Fitting a nanobody to a bacterial CYTH domain

The surface this nanobody covered, on a CYTH domain-containing protein from Bacteroidota, was a patch of largely hydrophobic strands bordered by more polar loops. Every structure, gain, loss and tie described here was computed rather than measured.

Target sequence: MPKEIERKFLVDKTLWQQLEKPQGTYLRQGYLSTDPARTVRVRIAGERAYLTIKGKTTGISRSEWEYPIPLADARALLDELIPASIEKRRYVIEFEGRHWEVDAFEGANQGLLVAELELQSEEEAFALPPGWTGRYQRMPAM

Starting nanobody: QVQLVESGGGLVQAGGSLRLSCAASGSLSSTDVVGWYRQAPGKQRELVAAILYTGNIQYADSVKGRFTLSRDNAKNTVYLQMNSLKPEDTAVYYCNVLELLFYWGQGTQVTVSS

Numbering runs sequentially along each chain, not by an antibody scheme. All swaps were in the binder, and each step built on the running best.

The first step was V33Y/Y59K/F102N. V33 had no stable partner, Y59's backbone hydrogen-bonded to target K13, and F102, in CDR3, lay against target T34, P83 and A84. Against the starting design, the computed outcome was negative for binding. Y33 reached target L112, but N102 kept only target A84. Losing the ring may have hurt, though no swap was isolated.

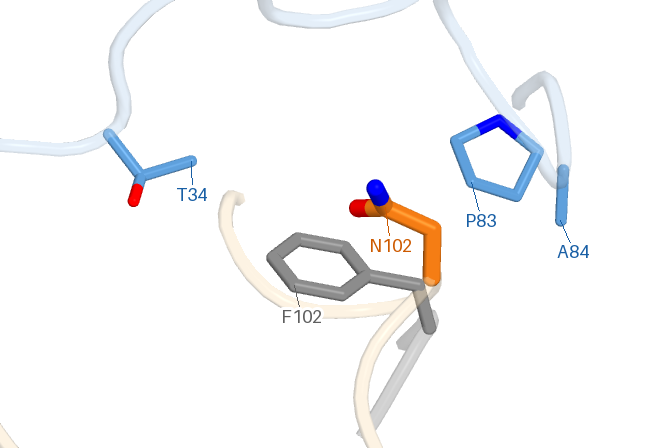
F102N beside target T34, P83 and A84, with the old side chain gray, the new one orange and target residues blue. Dashes in these pictures mark polar contacts in a single prediction; the text goes by what most predictions agree on, which may be fewer bonds.

Next came L52F/L98R. L52, in CDR2, rested on target K8 and F9, and L98, in CDR3, on target F105 and L112. The predicted hold on the target was far looser. No reliable pose emerged, but a charged arginine plausibly suited that hydrophobic spot poorly.

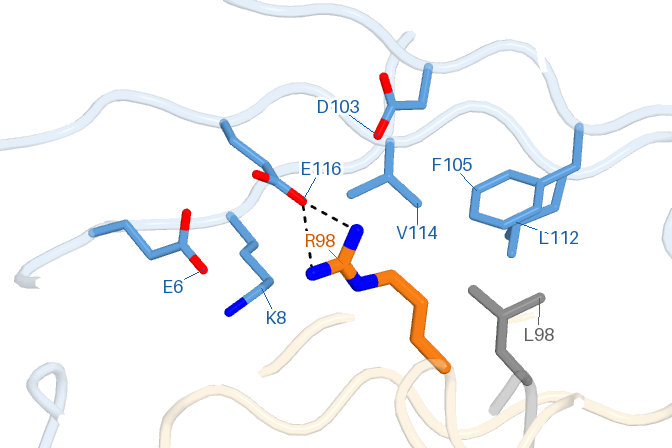
L98R with target residues including K8, F105, L112 and V114.

T31F/A50L/I51S changed lightly engaged residues: T31 grazed target K8 and T57, A50 target L10 and L112, and I51 target L10. Predicted binding held, and the swaps were not kept. L50 pressed against both target leucines, but the pose shifted and binder N56 lost its hydrogen bond to target L10, so gains and losses perhaps cancelled.

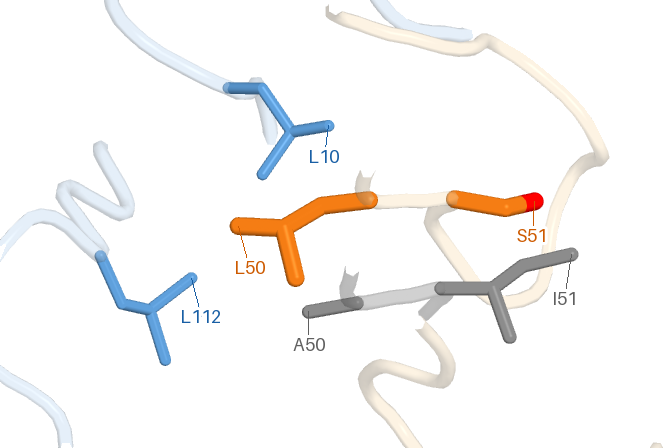
A50L/I51S beside target L10 and L112.

T31Q/N56V revisited T31 and replaced N56, which lay against target L10 and hydrogen-bonded to its backbone. In a word, the prediction was worse. Q31 found no lasting partner, and V56 sat against target T133 and G134. Valine's side chain cannot hydrogen-bond, a possible drawback beside exposed backbone.

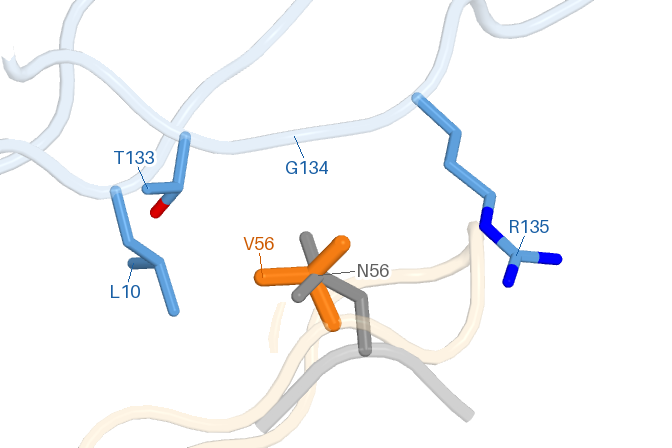
N56V near target L10, T133 and G134, with the old binder laid onto the new pose.

L52F/Y59G/L98I altered the leucines facing target K8, F9, F105 and L112, along with the backbone partner of target K13. Predicted affinity was compromised. F52 met target K8, L10 and V114, while G59 and I98 kept the old partners. The pose shifted, suggesting that shape mattered as well as hydrophobicity.

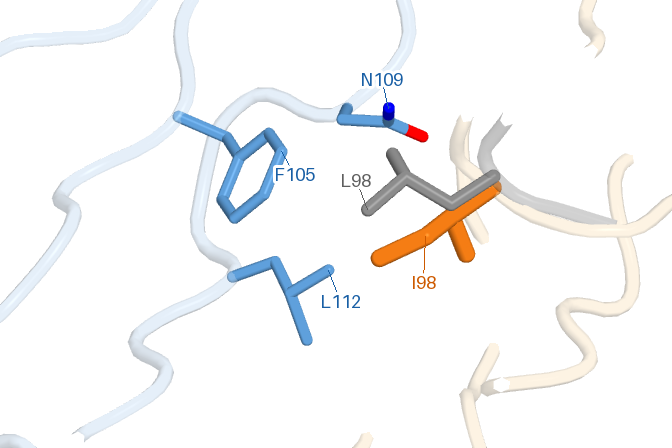
L98I beside target F105, N109 and L112.

Then came D32E/I57T/E99Y. D32, in CDR1, had no stable contact, I57 brushed target L10, and E99 leaned on and hydrogen-bonded to target Y31. Modelled binding surpassed that of the starting design, making this the running best. In a shifted pose, E32 formed a salt bridge with target K8, while T57 only skimmed target L10 and T133, and Y99 target P36. Glutamate's extra reach may have helped, but the credit belonged to the set.

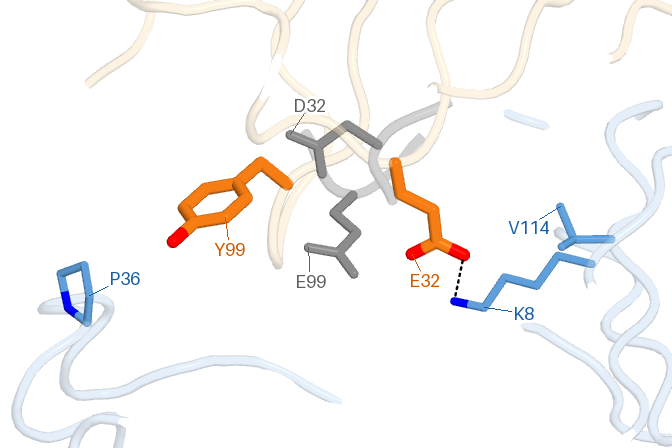
D32E/E99Y near target K8, P36 and V114, with the old binder laid onto the new pose.

T54S/Q58E/L100G followed. T54 had no regular partner, Q58 lay along target L10, V11 and D12, hydrogen-bonding to the last, and L100 covered target Y31 and T34. Computed against the running best, the step was negative for binding. E58 gained a hydrogen bond to target T133 but put a negative charge near target D12, and G100 offered only a backbone hydrogen bond to target Y31. Repulsion and lost packing were both plausible costs.

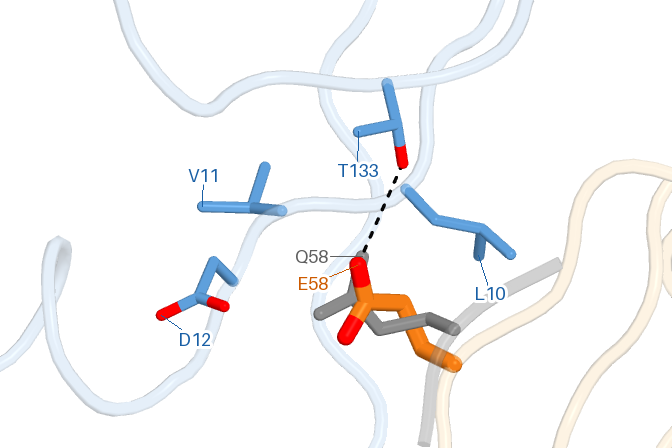
Q58E beside target L10, V11, D12 and T133.

L52P/L98P replaced L52, now against target K8, F9 and L10, and L98, against target F105. The modelled grip became much looser. P98 touched target F105 and L112, but P52 kept only target L10, and the pose moved, breaking binder E32's salt bridge. Proline restricts the backbone and may have distorted either loop.

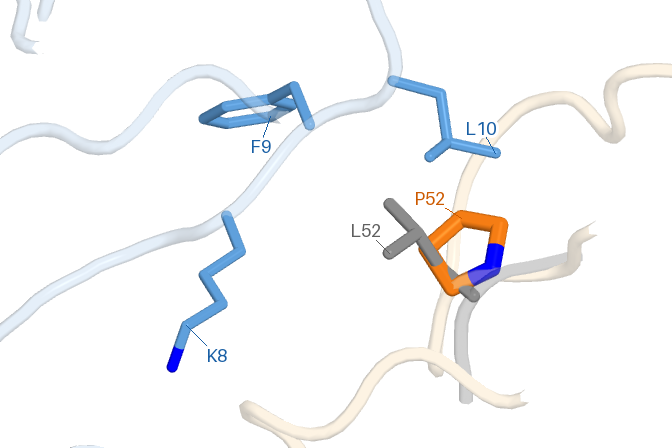
L52P beside target K8, F9 and L10.

In E32Q/A50G/G55P, E32 had been paired with target K8, A50 had rested on target L10, and G55 had no stable contact. Expected binding held about level, and the running best stayed. Q32 lost the salt bridge, G50 only grazed target L10, and P55 remained unengaged. The bridge therefore seemed dispensable, at least in this combination.

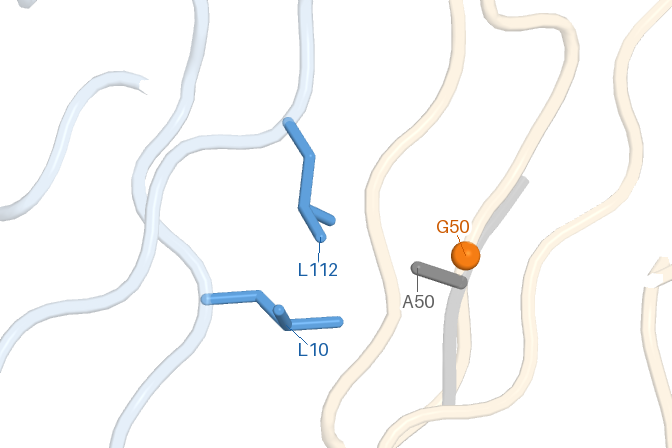
A50G beside target L10 and L112.

E32Q/L101W/F102W combined the same glutamine swap with changes in CDR3. L101 had touched target Y31, A84 and I86, while F102 now nestled among target I86, F105, N109 and L112. The prediction, in short, was far worse. The pose shifted, with W101 against target I86 and N109 and W102 displaced to target Y31 and T34. Adjacent tryptophans were probably too bulky for the earlier arrangement.

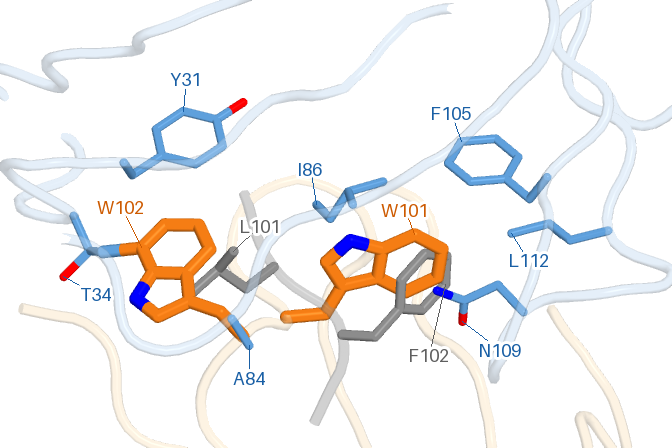
L101W/F102W among target residues including Y31, T34, I86 and N109.

V33I/Y53R changed V33, now against target L112, and Y53, which had no consistent partner. Predicted affinity was essentially unaltered, and neither swap was carried forward. I33 added target V114, while R53 stayed unengaged. The interface apparently had room for an extra methyl group without much need for it.

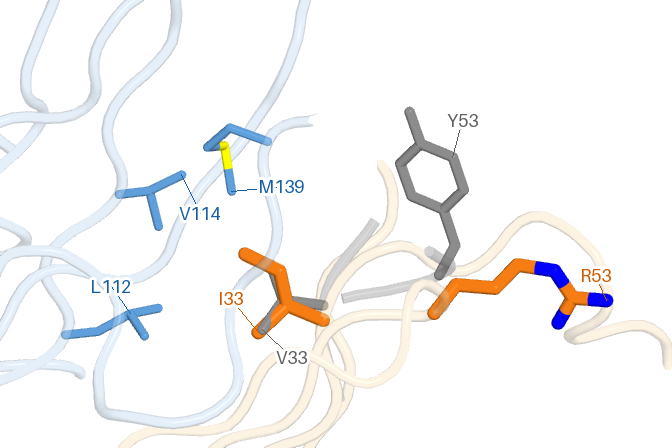
V33I/Y53R with target L112, V114 and M139.

E32S/L100I/F102W replaced the partner of target K8, the leucine on target Y31 and T34, and the ring among target I86, F105, N109 and L112. Computed binding trailed that of the running best. S32 lost the salt bridge, but I100 and W102 kept the old partners, and W102 added a hydrogen bond to target N109. Since the bridge had been lost harmlessly before, the contacts did not clearly explain this result.

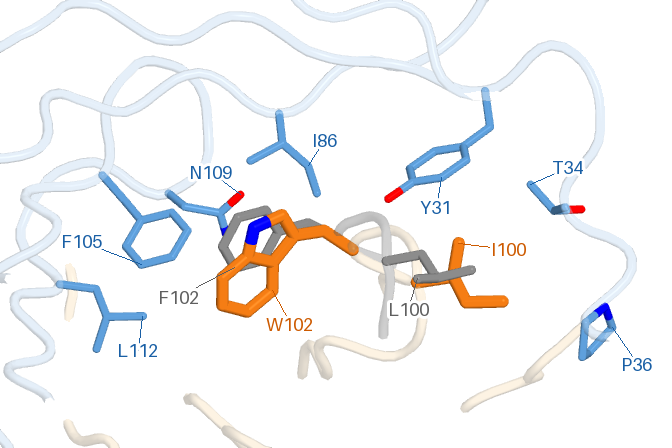
L100I/F102W among target residues including Y31, T34, F105 and N109.

Next was V33S/N56D/N96I. V33 rested on target L112, N56 touched target G134 and hydrogen-bonded to the backbone of target L10 and T133, and N96 brushed target N109. Predicted binding worsened sharply. The pose shifted, S33 lost contact, and D56 and I96 made only glancing ones. Losing both hydrophobic contact and backbone hydrogen bonds likely contributed, as aspartate lacks asparagine's donor group.

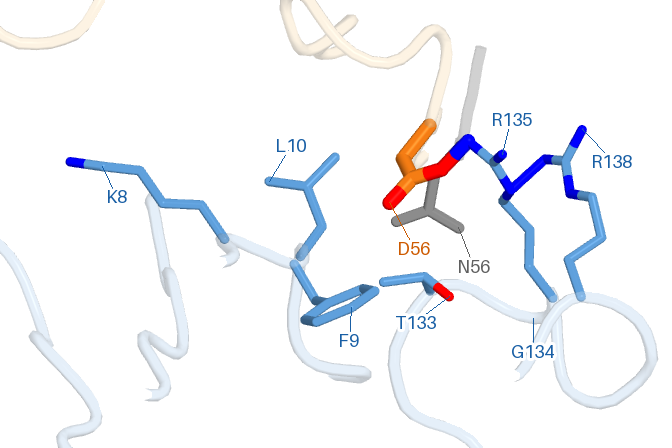
N56D near target residues including L10, T133, G134 and R135.

Q58N/L101I shortened the side chain along target L10, V11 and D12 and reshaped the one against target Y31, A84 and I86. In a word, the prediction was better, and this became the running best. N58 kept target L10 and hydrogen-bonded to target T133, while I101 kept only target Y31. E58 had also reached that threonine, so doing it without a negative charge may have helped, though neither swap was tested alone.

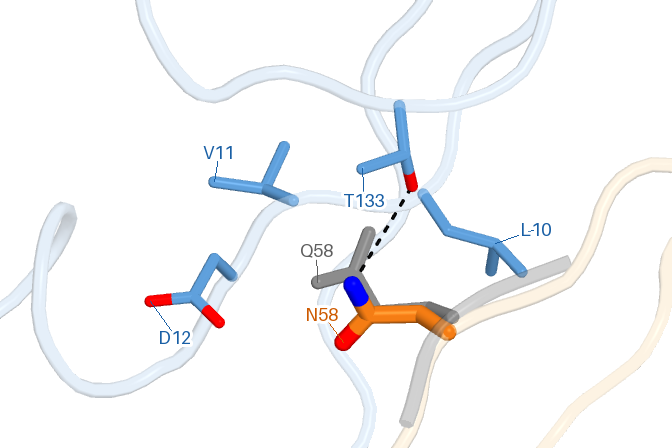
Q58N beside target L10, V11, D12 and T133.

Y53R/N96Y/I101Y changed Y53, now against target M139, N96, which skimmed target N109, and I101, on target Y31. Modelled affinity was compromised. R53 lost the methionine contact, Y96 grazed target L112, and Y101 met target A84 and hydrogen-bonded to the backbone of target Y31. Y53R had seemed tolerable earlier, but this time there was a contact to lose, and the new tyrosines may also have fitted poorly.

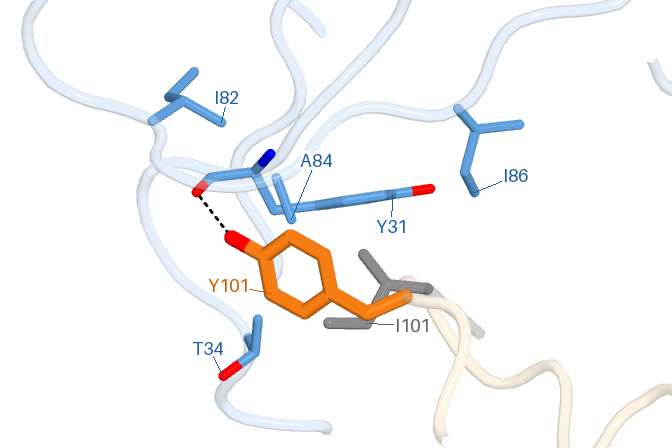
I101Y near target residues including Y31, A84 and I86.

The best design overall carried D32E/I57T/Q58N/E99Y/L101I. It was predicted to bind far better than the start, with a confidently modelled interface.

Final sequence: QVQLVESGGGLVQAGGSLRLSCAASGSLSSTEVVGWYRQAPGKQRELVAAILYTGNTNYADSVKGRFTLSRDNAKNTVYLQMNSLKPEDTAVYYCNVLYLIFYWGQGTQVTVSS

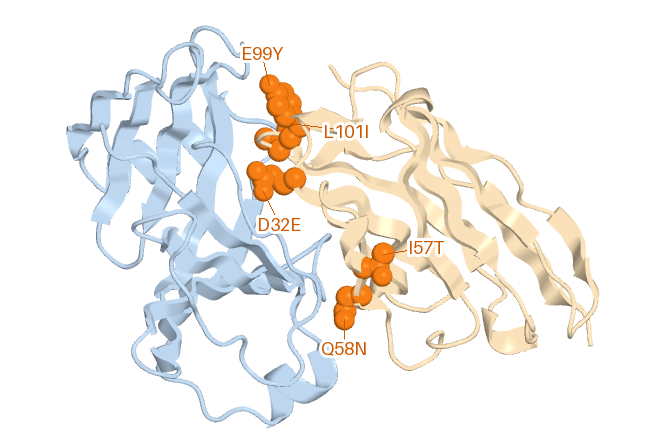
The final complex, with the target pale blue, the binder pale orange and side chains that differ from the start as orange spheres.

The predictions favored a hydrophobic center with closely fitting side chains: binder L52 on target K8, F9 and L10, binder L98 on target F105, and binder F102 among target I86, F105, N109 and L112. Around it, they favored valine or isoleucine at binder position 33 against target L112, and aliphatic residues at binder positions 100 and 101 over target Y31.

At the rim, they favored neutral hydrogen-bonding groups, with binder N56, T57 and N58 engaging the target loop from T133 to R135. Binder E32 paired with target K8, although that bridge did not appear essential. The changes to avoid, each seen only alongside other swaps, were acids at binder positions 56 and 58, valine at 56, proline or phenylalanine at 52, proline or arginine at 98, glycine at 100, and larger rings at 101 and 102.